Substitutions in a 64-residue minibinder against a DUF86 domain-containing protein

The target was a DUF86 domain-containing protein from a Deltaproteobacteria bacterium.

Target sequence: MLIIREDQMEVLGNYMLNKFENALVTHLNLYFPEKCEAMGESGVREMIRHGIAQAKSYGIVIEYQVSRYINLMFMLGKDFDTDSALPWASEILLNSSFEGTFAKIETLCRAADTHSK
Starting binder sequence: NLPTFNAKEFAKKLAEIAPQFKDQLGELPDDMTNAQAEALIQKVMKADPEFAKIFEEEMKKPPQ

Computed backbone of the complex, before any changes:
Amino acid sequence: MLIIREDQMEVLGNYMLNKFENALVTHLNLYFPEKCEAMGESGVREMIRHGIAQAKSYGIVIEYQVSRYINLMFMLGKDFDTDSALPWASEILLNSSFEGTFAKIETLCRAADTHSK
Amino acid sequence: NLPTFNAKEFAKKLAEIAPQFKDQLGELPDDMTNAQAEALIQKVMKADPEFAKIFEEEMKKPPQ
């Protein structure tokens, strides 16, 4: 019978997180090459870690939705969620009326598309 | 007394936090047995040899 201790799960979880970050680094270099070059790989990874933590604070933990949140950081700025020039971002992220995070992320992405012309 | 995870709990965790394994894990039934979960985990290890290497090294470590 397979039994996994929490310390072992932590090692495996760190591997999975690192693999997710590596995939995002590749994706972000493809779609935001100039920004990624300007901040360097360590800067891109810091942006990813910041985005994972901030998305989690809003209940956004599904990897696809987290990746979309991070794309918005690259489009709008690292702290777009609290940017006073983008008041709709915090309004959407803090709105408790959404039935789950899928609708919240889709609404956020549509607002960002409208804002960016 | 650290928490532990059986094979079913582990497979569900993988499906939640590692969508890159979705092809191997598929949809996990609520009534999945630990033996079925172990078979799915073997599929994941076959698809990702580096994950398999790390998994096997961790299973060799004694409890703290």
């Amino acid at each position: 019978m397979l039994i996994i201790r929490e310390d072992q799960m932590e090692v495996l979880g760190n591997y999975m997180l690192n693999k997710f970050e590596n995939a995002l680094v590749t994706h972000l270099n493809l779609y935001f090459p100039e920004k990624c070059e300007a901040m360097g790989e360590s800067g891109v990874r810091e942006m990813i870690r910041h985005g994972i933590a901030q998305a989690k604070s809003y209940g956004i933990v599904i990897e696809y939705q987290v990746s979309r949140y991070i794309n918005l950081m690259f489009m709008l700025g690292k702290d777009f969620d609290t940017d006073s020039a983008l008041p709709w971002a915090s309004e959407i992220l803090l709105n408790s009326s959404f039935e789950g995070t899928f609708a919240k992320i889709e609404t956020l992405c549509r607002a960002a598309d409208t804002h960016s012309k | 007394n650290l928490p532990t995870f059986n094979a079913k709990e582990f497979a569900k965790k993988l499906a939640e936090i590692a969508p890159q394994f979705k092809d191997q894990l598929g949809e996990l039934p609520d009534d999945m047995t630990n033996a079925q979960a172990e078979a799915l985990i073997q599929k994941v290890m076959k698809a990702d040899p580096e994950f398999a290497k790390i998994f096997e090294e961790e299973m060799k470590k004694p409890p703290q």

The structures and the effects reported here were all computed, not measured; they are plausible but untested predictions from a structural model.

1. The first mutant combined Q20M + K61I. In the starting binder, Gln20 on helix 2 only grazed target Met16, Lys19 and Glu63, while Lys61, in the C-terminal loop, made a hydrogen bond to target Arg5 through its backbone. Under Q20M + K61I, binding to the target was predicted to be essentially unaffected, and the starting binder remained the parent sequence. Met20 packed against Lys19 and Glu63 of the target. Ile61 kept the bond to Arg5, as might be expected of a contact made by the backbone rather than the side chain, although the neighboring bond from binder Pro62 to Arg5 was lost.

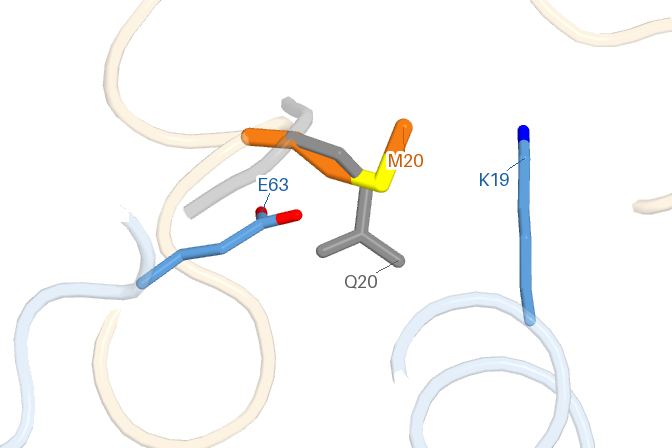
Close-up of Q20M, with the old side chain in gray, the new one in orange and target residues Lys19 and Glu63 in blue; the old binder is laid onto the new pose. Here and below, any dashes link polar atoms that lie close in one sampled model; only those that persist from model to model count as bonds in the text.

2. The next mutant carried I54S on helix 4. Ile54 of the parent sequence packed against target Leu12 and Tyr15. Predicted status of I54S: affinity diminished versus the running best, so the substitution was dropped. The model gave no reliable placement for this mutant, and no new contacts could be read. A likely reason is that serine, small and polar, cannot replace the greasy bulk that isoleucine offered to Leu12 and the ring of Tyr15.

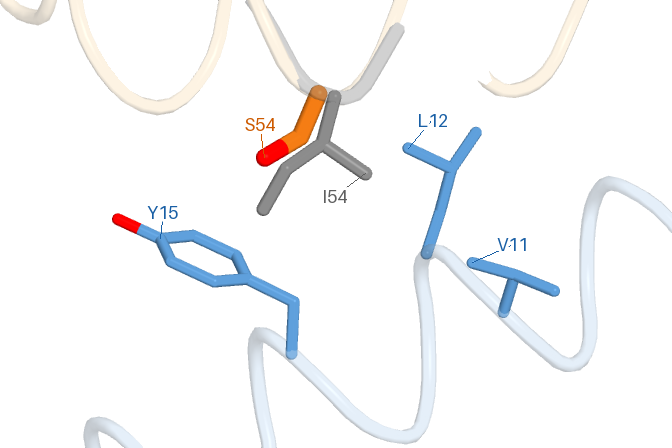
Close-up of I54S, with the variant laid onto the earlier design's pose and target residues Val11, Leu12 and Tyr15 drawn.

3. I17M changed a residue near the end of helix 1, where Ile17 had only light contact with target Met16. It seems that the I17M variant would bind the target about as strongly as the running best, and the parent sequence was left unchanged. Met17 packed against Met9, Gly13 and Met16 of the target, and binder Leu2 gained a contact with target Asp7. One hydrophobic side chain had replaced another, which may be why the added contacts brought no predicted gain.

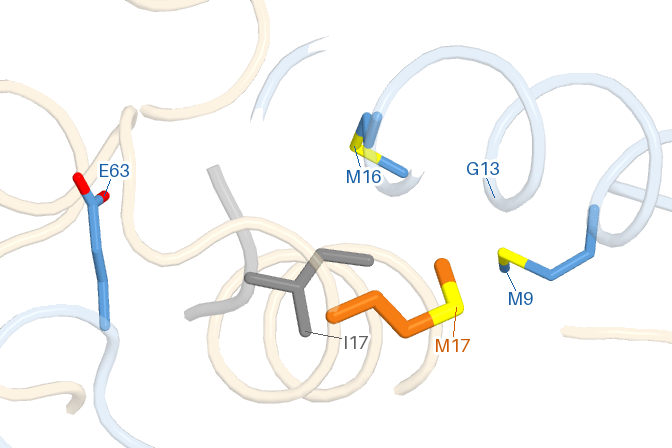
Close-up of I17M, with target residues Met9, Gly13, Met16 and Glu63 drawn.

4. This mutant paired F5G + F51I. Phe5, on strand 1, shared a backbone-to-backbone hydrogen bond with target Ile4 and packed against Ile4, Glu6 and Met9. Phe51, on helix 4, packed against target Leu12 and Tyr15. With F5G + F51I, the binder likely ranked far below the running best, and neither substitution was kept. The predicted complex was too uncertain to show new contacts. Both changes removed an aromatic ring from the interface, a probable cause of the loss, but the pair does not show which mattered more.

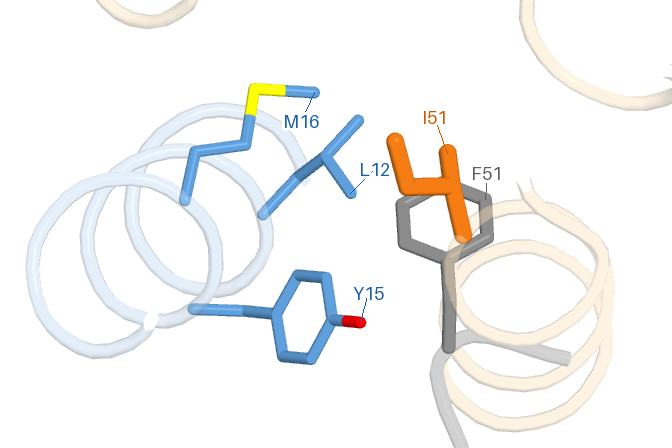
Close-up of F51I, with target residues Leu12, Tyr15 and Met16 drawn.

5. K22R was made on helix 2, where Lys22 had no steady contact with the target. Under K22R, binding to the target was predicted to be better, and the mutant became the new parent sequence. Arg22 packed against target Val61. Nearby, binder Pro19 gained contacts with target Phe20 and Val66, and binder Asp23 gained one with Ile62. Because both side chains are positively charged, the benefit probably came from arginine's larger size rather than from a change in charge.

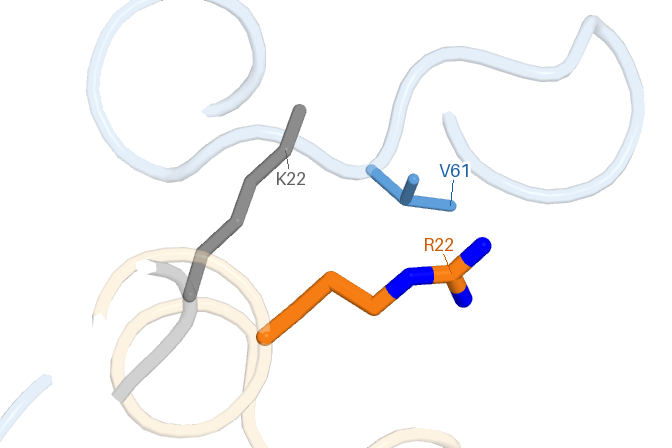
Close-up of K22R, with the old binder laid onto the new pose and target residue Val61 drawn.

6. D48Q was placed in the loop before helix 4. Asp48 of the parent sequence hydrogen-bonded to target Tyr15, packed against it, and formed a salt bridge with target Lys19. Predicted status of D48Q: affinity diminished versus the running best, and Asp48 was retained. Gln48 was left with only a marginal contact to Lys19. Contacts also disappeared elsewhere, namely binder Leu14 with Met9, Glu50 with Tyr15 and Ile54 with Leu12. Glutamine is polar but uncharged, so it could not preserve the salt bridge, which probably explains much of the loss.

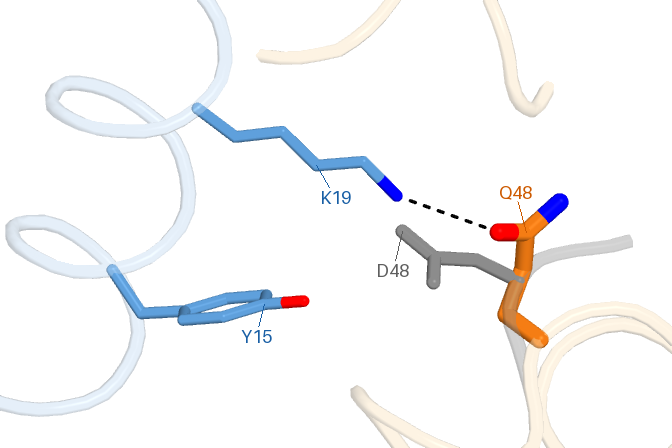
Close-up of D48Q, with target residues Tyr15 and Lys19 drawn.

7. A7S was made at the start of helix 1, where Ala7 packed against target Leu2. It seems that the A7S variant would bind the target about as strongly as the running best, so the parent sequence stood. Ser7 hydrogen-bonded to the backbone of Leu2 through both its side chain and its own backbone. Binder Asn6 and Asn34 came to pack against target Met1, and binder Glu38 bonded to the Met1 backbone, while Glu58 lost its packing against Gln8. The contacts do not explain why these additional bonds brought no predicted gain.

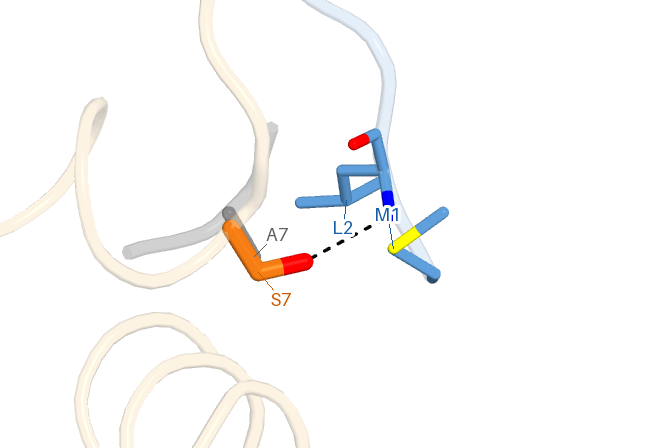
Close-up of A7S, with target residues Met1 and Leu2 drawn.

8. A18I + F55Y was tested next. Ala18, in the loop between helices 1 and 2, packed against target Met16; Phe55, on helix 4, packed against target Leu2, Ile4 and Leu12. With A18I + F55Y, the binder likely ranked below the running best, and both substitutions were discarded. Ile18 reached Gly13 as well as Met16, but Tyr55 no longer touched Ile4. Binder Ile17 also lost Gly13, and Asp23 lost Ile62, although Glu16 gained a backbone hydrogen bond to Lys56 and Gln20 a contact with Lys19. The polar hydroxyl of tyrosine may have suited this greasy patch poorly, but the pair leaves the share of each change unknown.

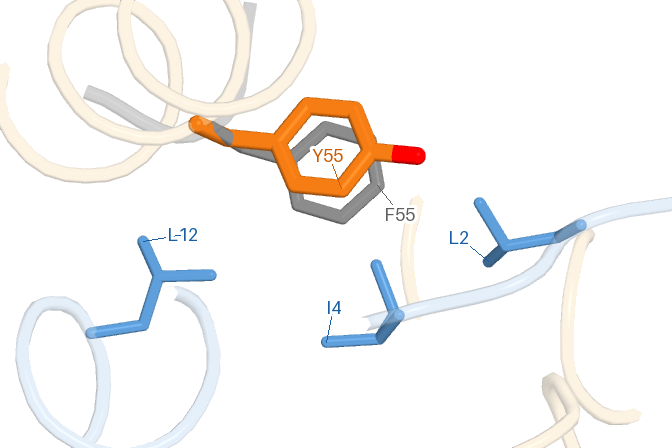
Close-up of F55Y, with target residues Leu2, Ile4 and Leu12 drawn.

9. F5I + E58D returned to strand 1 and helix 4. Phe5 had its backbone pairing with target Ile4 and packed against Ile4, Arg5, Glu6 and Met9. Glu58 packed against target Gln8 and Val11, and its backbone hydrogen-bonded to Gln8. Under F5I + E58D, binding to the target was predicted to be much worse, and the parent sequence was kept. No dependable pose was obtained. Isoleucine is greasy but has no ring, and aspartate keeps the charge on a shorter side chain; either shortfall could have contributed.

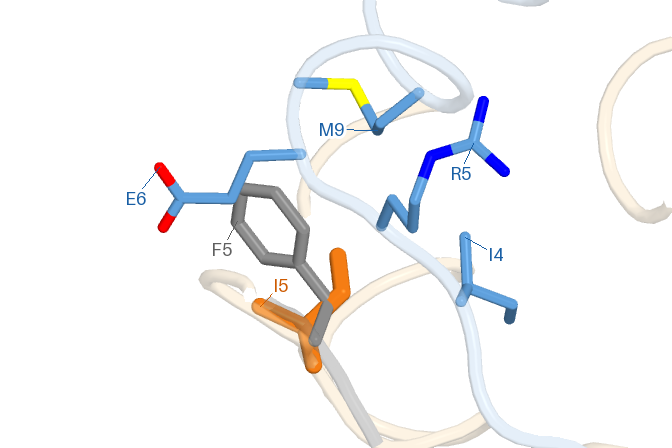
Close-up of F5I, with target residues Ile4, Arg5, Glu6 and Met9 drawn.

10. Q20N was made on helix 2. In the current parent sequence, the Gln20 side chain hydrogen-bonded to the backbone of target Met16 and packed against Met16, Phe20 and Glu63. Predicted status of Q20N: affinity improved over the running best, and Asn20 was carried forward. Asn20 kept all of those contacts. Binder Pro19 gained Ile52, whereas Asp23 lost Ile62 and Glu38 lost its bond to the backbone of target Leu2. The shorter side chain with the same amide group may simply have fitted better, but the contacts account for little of the gain.

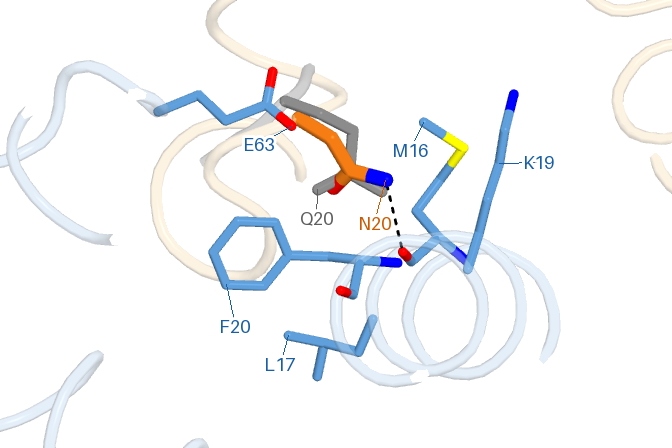
Close-up of Q20N, with target residues Met16, Leu17, Lys19, Phe20 and Glu63 drawn.

11. R22L + E58M replaced two charged residues with hydrophobic ones. Arg22 packed against target Val61; Glu58 packed against Gln8 and Val11 and made its backbone hydrogen bond to Gln8. It seems that the R22L + E58M variant would bind the target much less strongly than the running best, and it was not adopted. Leu22 touched Val61 and Ile62, and Met58 kept the contacts of Glu58 while adding Leu12. Binder Pro19 lost Ile52, and Pro62 lost its backbone bond to Arg5. These modest changes do not explain so large a predicted drop; the loss of both charges may have mattered.

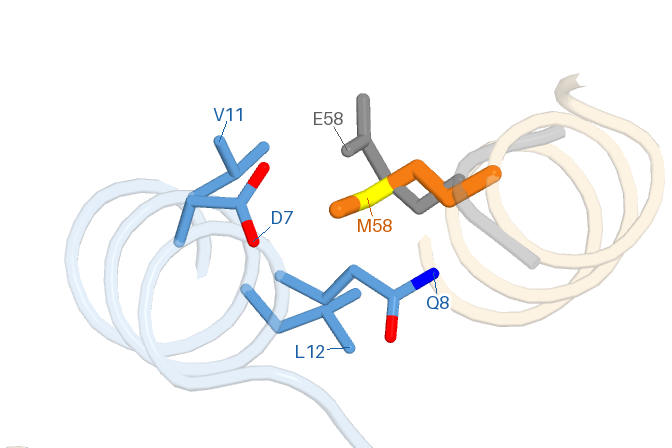
Close-up of E58M, with target residues Asp7, Gln8, Val11 and Leu12 drawn.

12. F5Y was a single substitution on strand 1, where Phe5 paired with the backbone of target Ile4 and packed against Ile4, Arg5, Glu6 and Met9. With F5Y, the binder likely ranked alongside the running best, and phenylalanine was kept. Tyr5 preserved the backbone pairing and the packing against Ile4, Glu6 and Met9, lost Arg5, and added a hydrogen bond to Glu6. Retention of the aromatic ring probably explains why the change was tolerated.

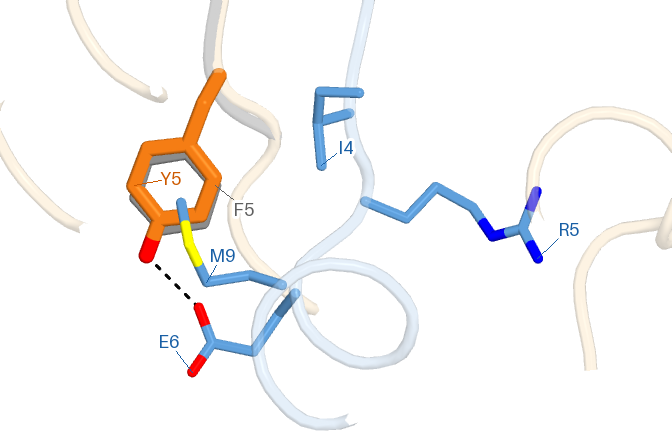
Close-up of F5Y, with target residues Ile4, Arg5, Glu6 and Met9 drawn.

13. L14M was made on helix 1, where Leu14 packed against target Met9, Leu12 and Gly13. Under L14M, binding to the target was predicted to be about the same, and the parent sequence did not change. Met14 held all three contacts and added Met16. Binder Glu38 regained its bond to the backbone of Leu2, while Phe5 lost its packing against Ile4. Leucine and methionine are both hydrophobic and similar in size, which fits the small effect.

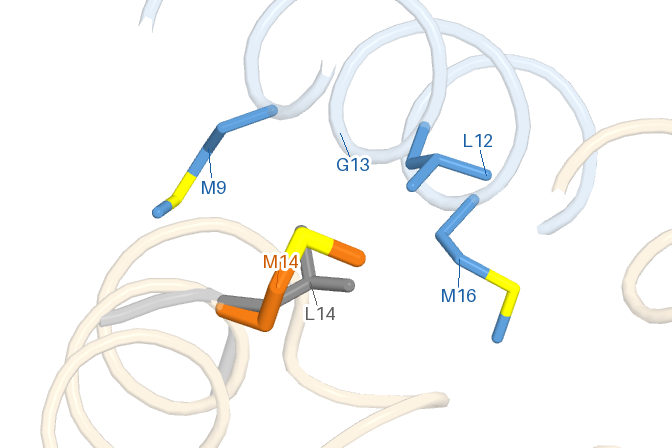
Close-up of L14M, with target residues Met9, Leu12, Gly13 and Met16 drawn.

14. P19L was placed at the start of helix 2. Pro19 packed against target Phe20, Ile52, Glu63 and Val66. Predicted status of P19L: affinity diminished versus the running best, and proline was retained. Leu19 kept Glu63, also bonding to it through its backbone, and touched Ile62 and Tyr64, but it lost Phe20, Ile52 and Val66. Binder Leu14 lost Met9 and Leu12, and Phe5 lost Arg5, while Ile17 gained Met16 and Glu38 a bond to the Leu2 backbone. The loss of hydrophobic contacts probably outweighed the gains.

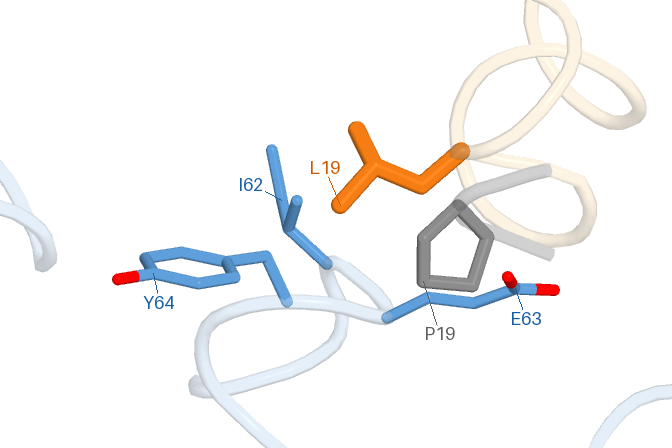
Close-up of P19L, with the old binder laid onto the new pose and target residues Ile62, Glu63 and Tyr64 drawn.

15. A18I + F51M joined a loop substitution to one on helix 4. Ala18 packed against target Met16 and Leu17, and Phe51 against Leu12, Tyr15 and Met16. It seems that the A18I + F51M variant would bind the target far less strongly than the running best, and the parent sequence was retained. Ile18 lost Leu17 and Met51 lost Leu12. Binder Leu14 also lost Leu12, and Pro19 lost Phe20 and Ile52. Methionine is hydrophobic but not aromatic, a plausible weakness beside Tyr15, though the effect of Ile18 cannot be separated from it.

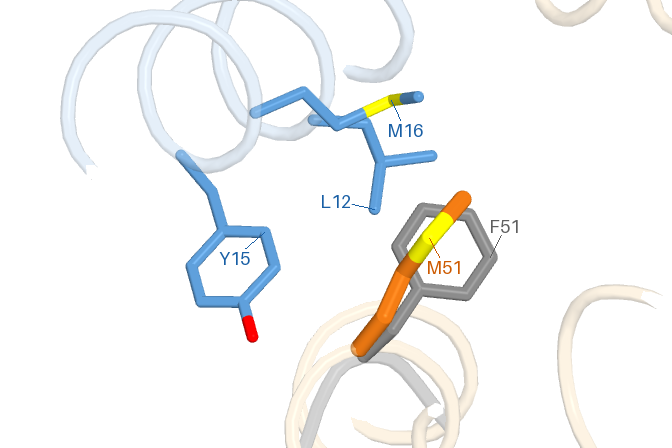
Close-up of F51M, with target residues Leu12, Tyr15 and Met16 drawn.

16. F10P + F51L altered two aromatic positions. Phe10, on helix 1, packed against target Ile4, Met9 and Leu12; Phe51 again packed against Leu12, Tyr15 and Met16. With F10P + F51L, the binder likely ranked far below the running best, and both phenylalanines stayed. The model offered no trustworthy pose from which to read contacts. Two rings were lost together, and proline tends to disrupt a helix, so the drop cannot be assigned to either substitution alone.

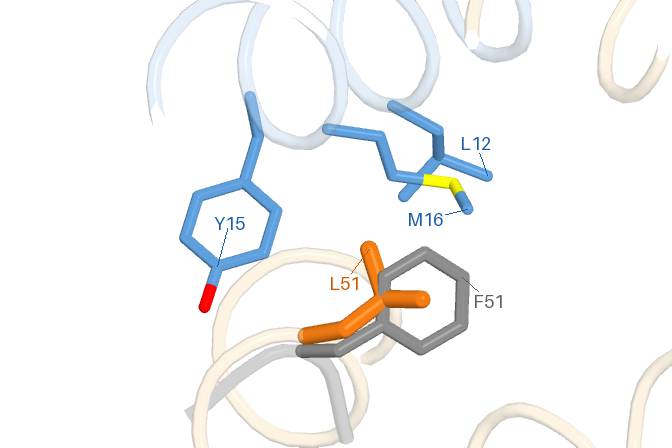
Close-up of F51L, with target residues Leu12, Tyr15 and Met16 drawn.

17. L2M + D23S changed the N-terminal loop and helix 2. Leu2 only brushed target Asp7, while Asp23 packed against target Glu63, with two negative charges close together. Under L2M + D23S, binding to the target was predicted to be better, and the double mutant became the parent sequence. Met2 packed against Arg5, Glu6 and Asp7, the Ser23 side chain hydrogen-bonded to the backbone of Glu63, and binder Arg22 gained Ile62. Removing the like charge beside Glu63 may have helped, but the two substitutions were not separated.

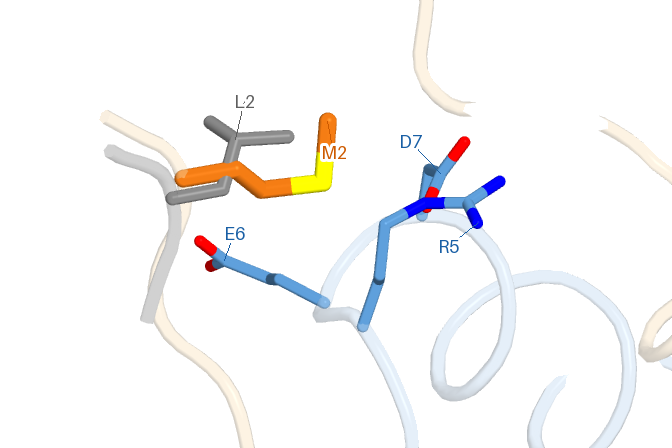
Close-up of L2M, with target residues Arg5, Glu6 and Asp7 drawn.

18. F5Y was tried again, now in the updated parent sequence, where Phe5 still paired with the backbone of target Ile4 and packed against Ile4, Arg5, Glu6 and Met9. Predicted status of F5Y: affinity retained from the running best, and Phe5 was kept. Tyr5 held the backbone pairing and the packing against Ile4, Glu6 and Met9, without Arg5 and this time without a hydrogen bond to Glu6. Binder Glu16 exchanged its packing against Lys56 for a backbone hydrogen bond. The aromatic ring again appeared sufficient.

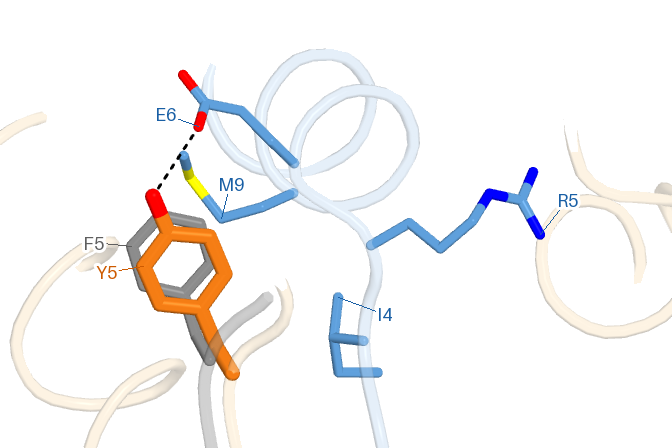
Close-up of F5Y in the updated parent sequence, with target residues Ile4, Arg5, Glu6 and Met9 drawn.

19. N6T + L14M combined a strand 1 substitution with one on helix 1. Asn6 had slight contact with target Leu2 and Ile3, and Leu14 packed against Met9, Leu12 and Gly13. It seems that the N6T + L14M variant would bind the target more strongly than the running best, and both substitutions were accepted. Thr6 lightly touched Leu2, Ile3 and Ile4; Met14 kept its contacts and added Met16, while binder Phe55 lost Ile4. L14M alone had been neutral in an earlier parent sequence, so Thr6 or the combination may have supplied the benefit, but N6T was never tested alone.

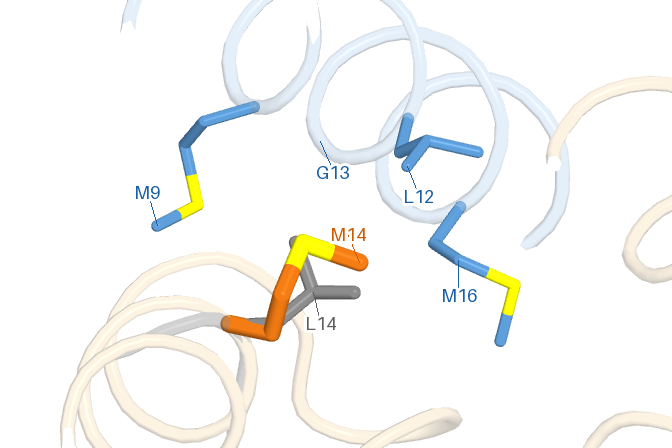
Close-up of L14M in the N6T + L14M mutant, with target residues Met9, Leu12, Gly13 and Met16 drawn.

The N6T + L14M mutant was the best design overall and was predicted to bind far better than the starting binder. It carried L2M, N6T, L14M, Q20N, K22R and D23S.

Final binder sequence: NMPTFTAKEFAKKMAEIAPNFRSQLGELPDDMTNAQAEALIQKVMKADPEFAKIFEEEMKKPPQ

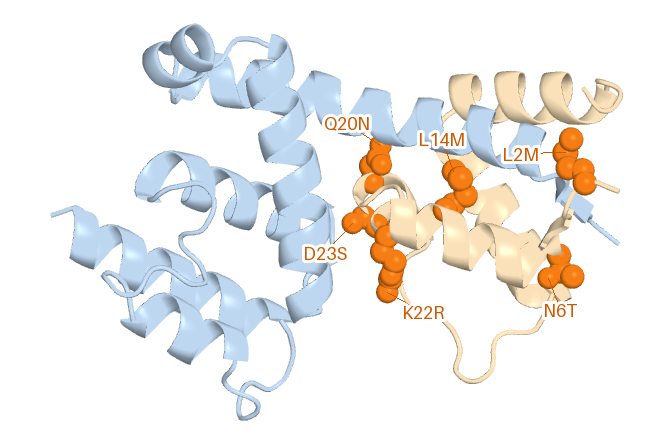
The whole final complex, with the target in pale blue, the binder in pale orange and the side chains that differ from the start shown as orange spheres.

What this target wants from a binder, according to the predictions, is first a hydrophobic face. Position 5 favored an aromatic residue: phenylalanine and tyrosine were equivalent, whereas glycine and isoleucine appeared only in much weaker pairs. Phe51 is best kept beside target Leu12, Tyr15 and Met16, since isoleucine, methionine and leucine all accompanied large losses, though always with a second change. Phe10 and Phe55 deserve similar caution, on the evidence of one pair each. Ile54 should remain greasy, and Pro19 was preferred to leucine against Phe20, Ile52 and Val66. Positions 14 and 17 tolerated methionine.

Polar side chains mattered at particular points. Asp48 suited Tyr15 and Lys19 because it could both hydrogen-bond and carry a negative charge. On helix 2, Asn20 was favored over glutamine, and Arg22 over lysine. Ser23 avoided a negative charge beside target Glu63, but its gain arrived together with Met2. Glu58 is safest unchanged, although its substitutions were tested only in pairs.

The predictions therefore favor keeping the aromatic and aliphatic core, matching charge at Lys19, and avoiding negative charge near Glu63. Extra contacts alone were a poor guide: serine at position 7 added hydrogen bonds without a predicted gain. Isoleucine at position 18 remains unresolved, having appeared only in weaker pairs.